Interviewer: What is the target, and where is the site?

Designer: It is gamma-L-glutamyl-butirosin B gamma-glutamyl cyclotransferase, an enzyme from Bacillota. The site is largely helical and mixes aromatic, methionine and charged side chains.

Interviewer: The target sequence is: MNKKINVFVYGSLREGFFNYDKYLKGKVISIKPSKIHNMVIYHMPYKGYPALLKGTGTVYGEIMEINPEIYDETMKAMDEMEGFISENNPQNEYEKKLLKVEHLDDKKTEQCYVYFYNKHIDPNFSNKAVLISHGDWVNHMCESEKTSKI

The binder, a nanobody, starts as: QVQLVESGGGLVQPGGSLRLSCAASGFTFSRFGMNWVRQPPGKGLEWVSGISRRGVVTTYADSVEGRFTIIRDNDKKMVYLQMTSLKTEDTAVYYCARERGGGGRSLEDYLAVEGQGTQVTVSS

Here is the predicted structure of the unmutated complex.
Amino acid sequence: MNKKINVFVYGSLREGFFNYDKYLKGKVISIKPSKIHNMVIYHMPYKGYPALLKGTGTVYGEIMEINPEIYDETMKAMDEMEGFISENNPQNEYEKKLLKVEHLDDKKTEQCYVYFYNKHIDPNFSNKAVLISHGDWVNHMCESEKTSKI
Amino acid sequence: QVQLVESGGGLVQPGGSLRLSCAASGFTFSRFGMNWVRQPPGKGLEWVSGISRRGVVTTYADSVEGRFTIIRDNDKKMVYLQMTSLKTEDTAVYYCARERGGGGRSLEDYLAVEGQGTQVTVSS
């Protein structure tokens, strides 16, 4: 099968969220805090998860090293959850792209699969999506929880 | 307006079977994962099972794994829970729930419970 390429996650697949528990818990052998440059992240409140797009910012997340023995089935499940049907499919909600990601600790880079949002099929995006200027979904969701409780 | 209508509950003996149904409307059904949650008497909601938007991935709570099967039919906008080998501990109101997004940390942030539920009572 294909080379075992790691996955950069920035939203609902990050450790501490339900999709991590459903799709990655017990299936990864390492988690590395990381960032991706020249990207922006939006909160889509009408969907409840983030959209990663090209932009002038930095987005924070983790690189997930998936256990090689279950790699193909784990990737298939994540593709299904992200709505990635096939390469260049106009119905894809997210496009699976191979992008350069930087480690926070040693600054080294590696190529990772990243799920990039297809805003063009989302009629609500331009009116309802909210930029996360600091680029960190975890911090954003902590801030949102405090605000909604006030 | 999002609607989820649960049905198929009832009284059944231990070891029995039931099939719950959930009819969905008011949203693009095939773009969302669907889940079953339940509320046992005097307790809060607990997650039971989930199915991904195209049905490729199913997940189960440890307490029901091997006994319950979640199924979806995107053409009919239906979710089912096939329950077998029922135990008295399975007594609860069962709700189907649309995935809100999974971007939060609580069950209520992850799932939208929209319907009235259907009662399952397992007793001899």

How should I read the results?

Designer: Every structure and every verdict on binding is a prediction from a modelled interface, not a measurement. Numbering is sequential, with no antibody scheme. Each trial changes the best binder so far, the parent, and is compared with it.

Interviewer: What do G102N and S106N do?

Designer: Both lie in the stretch running on from CDR3's Glu99. The parent has no reliable placement on the target, so its contacts are unknown. The pair scores below it, with no dependable pose to explain why.

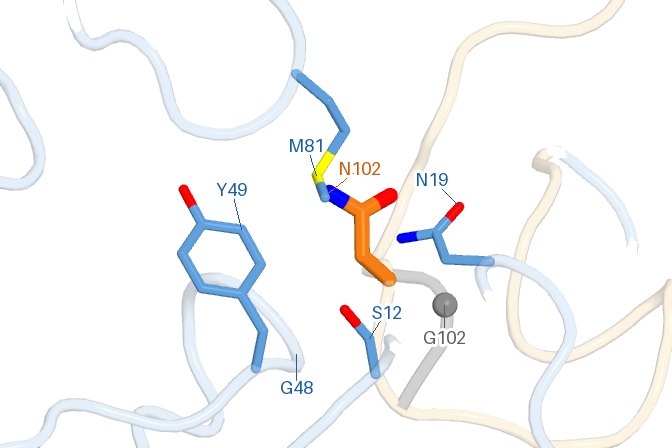
G102N is shown with the old residue in gray, the new in orange, and target residues including Asn19, Tyr49 and Met81 in blue. Dashes in these pictures mark polar contacts in a single prediction; a bond that most other predictions lack is treated as absent in the text.

Interviewer: And R31F, R53N, G103Q and D109S?

Designer: These span CDR1, CDR2 and that same stretch, again without known contacts. Predicted binding is weaker, and the placement stays too uncertain to interpret.

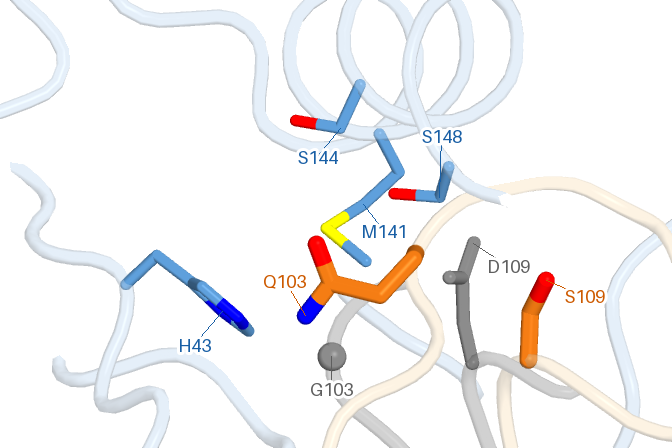
G103Q and D109S appear with target His43, Met141 and Ser144, the old binder overlaid on the new pose.

Interviewer: What about R53K with G55R?

Designer: Neither CDR2 residue has an identifiable partner yet. The variant scores below the parent, and its extra positive charge brings no settled pose.

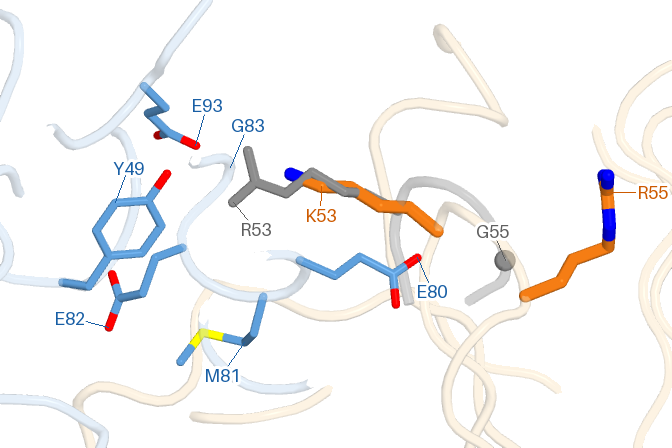
R53K and G55R are shown with target Glu80, Glu82 and Glu93.

Interviewer: G102T with R105G?

Designer: This adds a branched side chain and removes a long, charged one, where contacts are still unknown. It is predicted to weaken binding, for reasons the uncertain structure cannot supply.

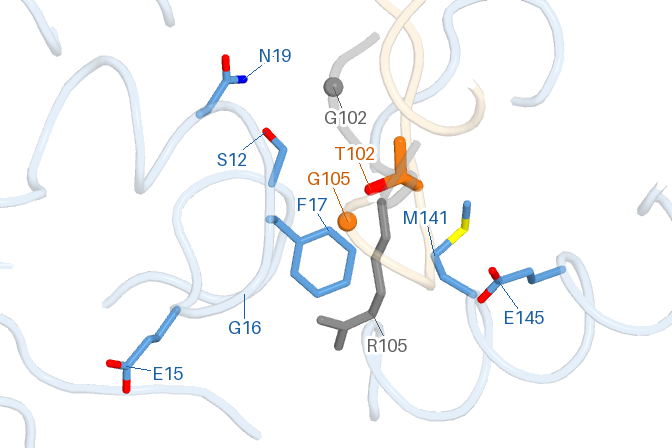
R105G and G102T appear with target Phe17, Asn19 and Glu145.

Interviewer: How about G101N and Y110V?

Designer: Neither old residue has contacts I can trust. The pair is predicted to strengthen binding and becomes the parent. Now there is a credible pose: binder Val110 rests against target Phe18, while Asn101 grazes target Gly48. A compact hydrophobic group may fit beside that ring better than tyrosine, though the two changes are not separated.

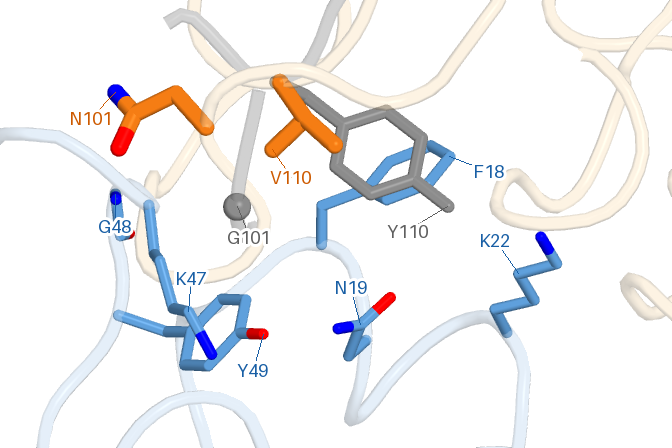
Y110V and G101N are shown with target Phe18, Lys22 and Gly48.

Interviewer: What happens with R53K, R100I, N101S and G102R?

Designer: Binder Arg53 forms a salt bridge with target Glu93, Arg100 and Asn101 brush target Lys47 and Gly48, and the Gly102 backbone hydrogen-bonds to target Asn19. The variant scores below the parent. Arg102 gains contacts with target Tyr49, Met81 and Glu93, but Lys53 has no steady partner and binder Leu111 leaves target Phe18. Those losses may outweigh the gains.

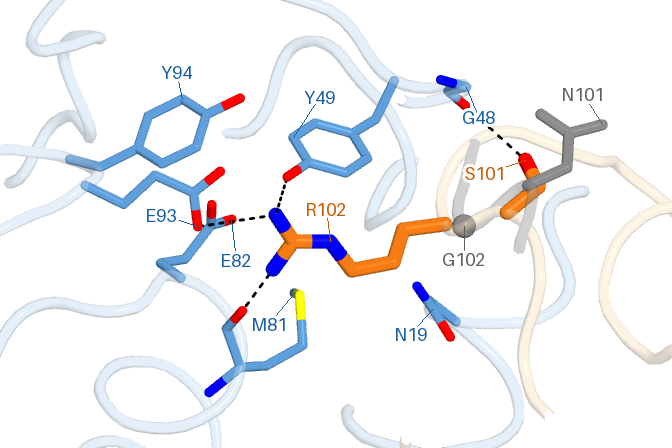
G102R and N101S appear with target Gly48, Tyr49, Met81 and Glu93.

Interviewer: And V56N alone?

Designer: Val56, in CDR2, lies against target Glu80. Predicted binding is about the same, so the parent stays. Asparagine keeps that contact and adds a hydrogen bond, which perhaps only repays the cost of taking polar groups out of water.

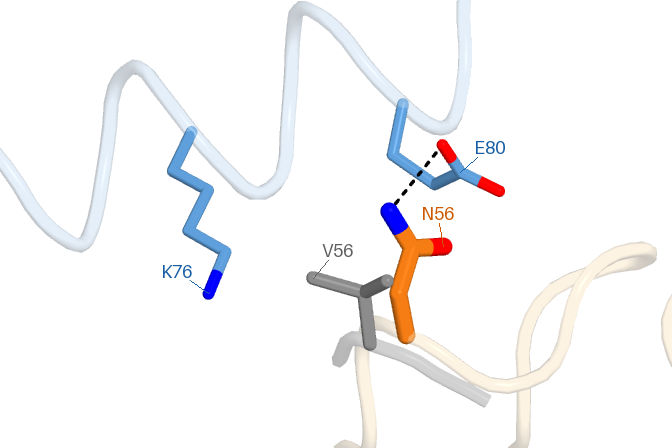
V56N is shown with target Lys76 and Glu80.

Interviewer: What does G103E do?

Designer: The binder's Gly103 backbone hydrogen-bonds to target Trp137 and the target's Gly48 backbone. Predicted binding is far weaker, and the pose becomes unreliable. Such a close approach probably leaves little room for a side chain, especially a charged one.

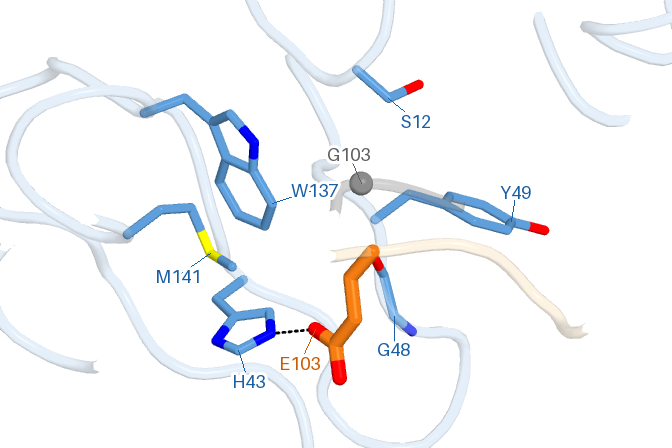
G103E appears with target Gly48, Tyr49 and Trp137.

Interviewer: Take R54G, G102R, L107W and V110Y together.

Designer: In CDR2, Arg54 holds target Glu80 through a salt bridge and a backbone hydrogen bond. Gly102 bonds to target Asn19, while Leu107 and Val110 lean on target Phe18. This set scores far below the parent and has no trustworthy pose. Restoring tyrosine may crowd Phe18, but any of the four could contribute.

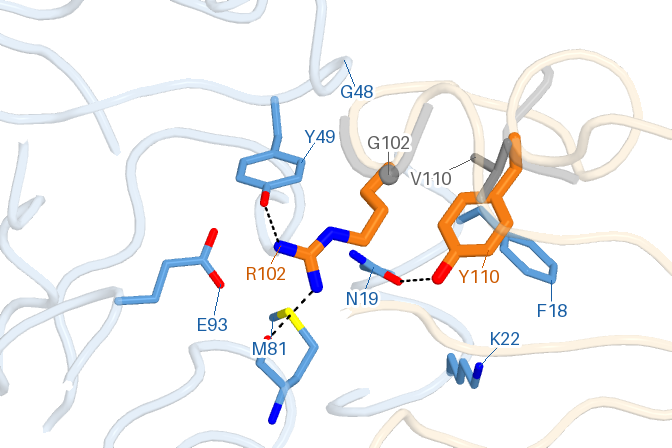
G102R and V110Y are shown with target Phe18, Asn19 and Tyr49.

Interviewer: What about S52H and R54H?

Designer: Both CDR2 residues hydrogen-bond to target Glu80. Replacing them is predicted to weaken binding, and the placement becomes uncertain. Histidine is bulkier than serine and mostly uncharged, so the pair may suit that carboxylate less well.

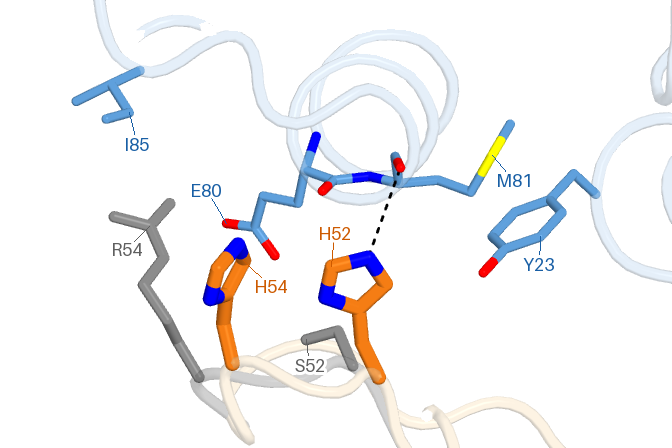
S52H and R54H appear with target Tyr23 and Glu80.

Interviewer: And R105Y?

Designer: Binder Arg105 lies against target Phe17, hydrogen-bonds to the backbones of target Phe18 and Val138, and pairs with target Glu145. Tyrosine scores far below the parent, leaving no reliable pose. A rigid, neutral ring probably cannot reproduce arginine's reach and polar contacts.

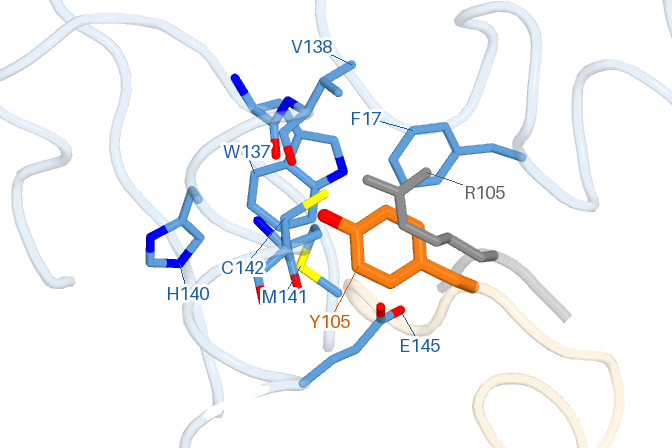
R105Y, overlaid on the earlier design's pose, is shown with target Phe17, Val138 and Glu145.

Interviewer: What of R54G, V57A, G102R and L107W?

Designer: Val57, in CDR2, touches target Ala77 and Glu80; the other three meet target Glu80, Asn19 and Phe18 as before. Predicted binding is stronger, and all four carry forward. Gly54 keeps the backbone bond to Glu80, Ala57 meets target Tyr23, Arg102 lies along target Tyr49 and Met81, and Trp107 rests on Phe18. Binder Asn35 and Trp47 lose contacts, suggesting a shifted fit.

Three of these changes also appear in the much weaker set containing V110Y. The difference therefore points to keeping Val110, gaining Ala57, or both.

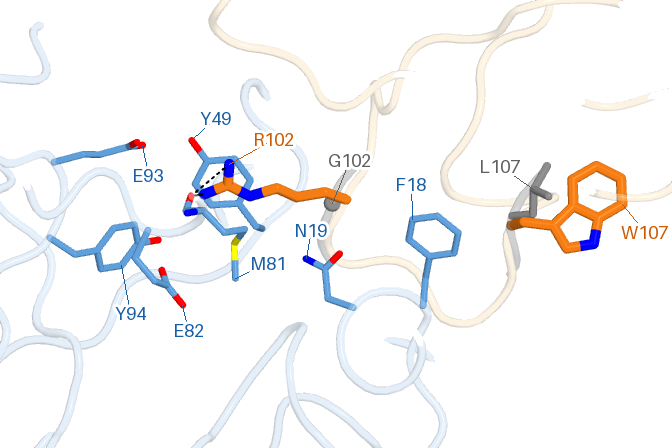
G102R and L107W appear with target Phe18, Tyr49 and Met81.

Interviewer: How does R53K fare alone?

Designer: Binder Arg53 now sits against target Glu80. Lysine scores below the parent, despite forming a salt bridge with target Glu93 and a hydrogen bond to the target's Met81 backbone. The contacts do not explain this result.

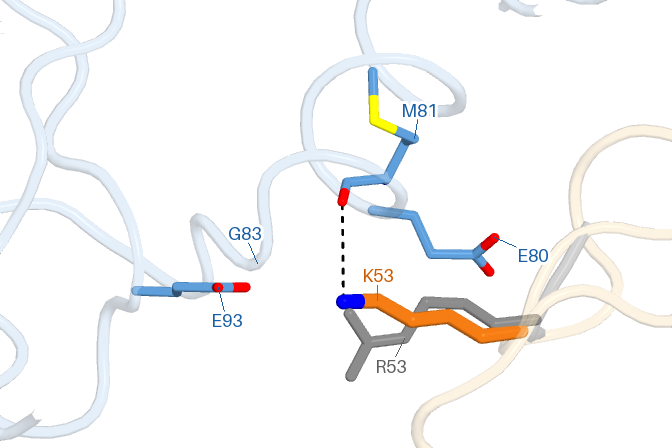
R53K is shown with target Glu80, Met81 and Glu93.

Interviewer: And G104A?

Designer: Binder Gly104 shares a backbone hydrogen bond with target Phe18. Alanine is predicted to strengthen binding and is kept. It only skims target Phe17, Phe18 and Met141, and both that bond and Arg102's bond to target Asn19 disappear. Contacts offer little explanation, though alanine may usefully stiffen a flexible stretch.

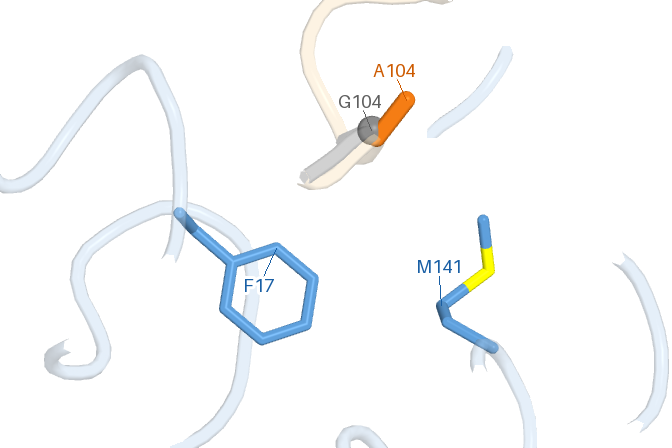
G104A appears with target Phe17 and Met141.

Interviewer: What about G55S with V56L?

Designer: In CDR2, Gly55 grazes target Glu80, and Val56 rests on target Lys76, Ala77 and Glu80. The pair scores above the parent and replaces it. Their partners stay the same, while binder Arg31 comes near the like-charged target Lys47. Leucine may cover the helix more fully, but serine could also contribute.

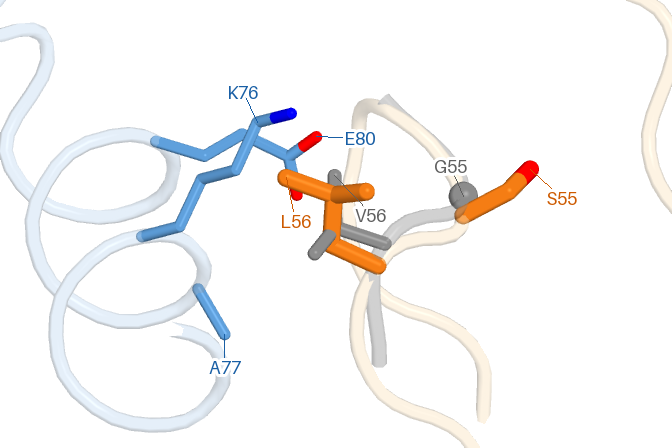
V56L and G55S are shown with target Lys76, Ala77 and Glu80.

Interviewer: S52Y and R105F?

Designer: Binder Ser52 touches target Tyr23 and hydrogen-bonds to target Glu80, while Arg105 meets target Phe17 and Phe18. Predicted binding is far weaker, with no dependable placement. As in the earlier trials at these positions, rings may fit poorly, though I cannot divide the blame.

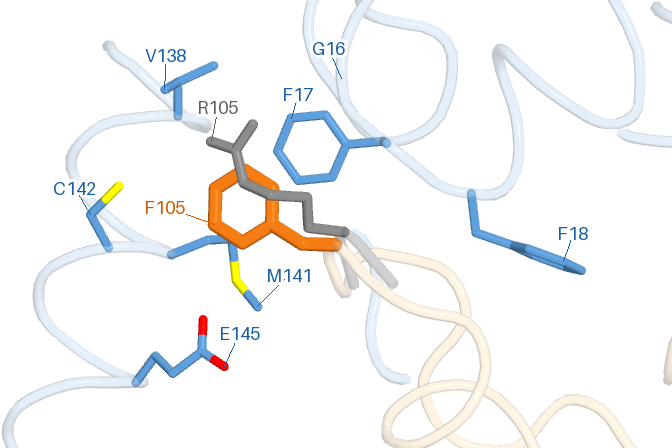
R105F appears with target Phe17, Phe18 and Glu145.

Interviewer: And S55Y with A104W?

Designer: Both binder residues make only glancing contact, Ser55 with target Glu80 and Ala104 with target Phe17, Phe18 and Met141. The variant scores far below the parent. Tyr55 still just brushes Glu80, Trp104 presses against target Met141 and Glu145, and binder Arg102 gains a salt bridge with target Glu82. These gains do not explain the drop; the added bulk may strain the loops.

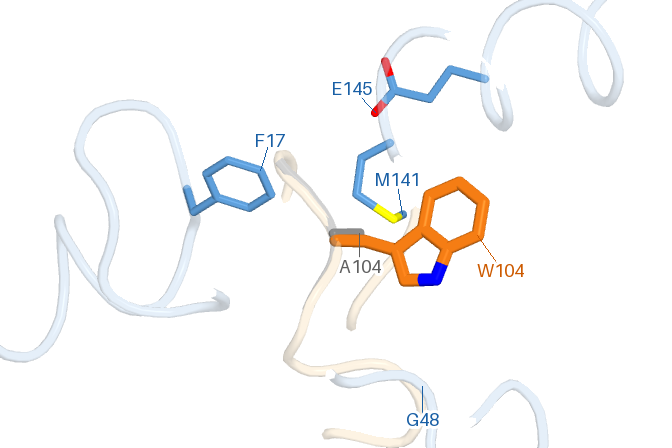
A104W is shown with target Phe17, Met141 and Glu145.

Interviewer: Which design comes out best overall?

Designer: The one carrying R54G, G55S, V56L, V57A, G101N, G102R, G104A, L107W and Y110V. Its predicted binding is far stronger than the start's, and its interface is modelled with confidence.

Its sequence is: QVQLVESGGGLVQPGGSLRLSCAASGFTFSRFGMNWVRQPPGKGLEWVSGISRGSLATTYADSVEGRFTIIRDNDKKMVYLQMTSLKTEDTAVYYCARERNRGARSWEDVLAVEGQGTQVTVSS

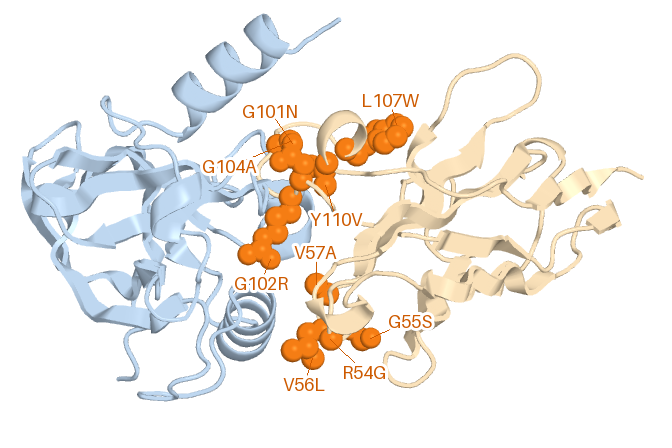
The whole final complex shows the target in pale blue and the binder in pale orange, with side chains that differ from the start as orange spheres.

Interviewer: So what does this target want from a binder?

Designer: The predictions favor hydrophobic side chains around target Phe18, here Trp107 and the compact Val110, with binder Glu99 pairing with target Lys22. In CDR2, they favor small Ser52 and the Gly54 backbone hydrogen-bonding to target Glu80, Arg53 and Leu56 lying against it, and Ala57 beside target Tyr23. The favored design also sets Arg102 along target Tyr49 and Met81, Gly103 close to target Gly48 and Trp137, and Arg105 against target Phe17. Several of these residues arrive in groups, so their individual worth is uncertain.

On the binder, the predictions prefer alanine to glycine at 104 and argue against lysine at 53, glutamate at 103 and tyrosine at 105. Combined changes also cast doubt on bulky rings at 52, 55, 104 and 110. Fit appears to matter more than simply adding contacts.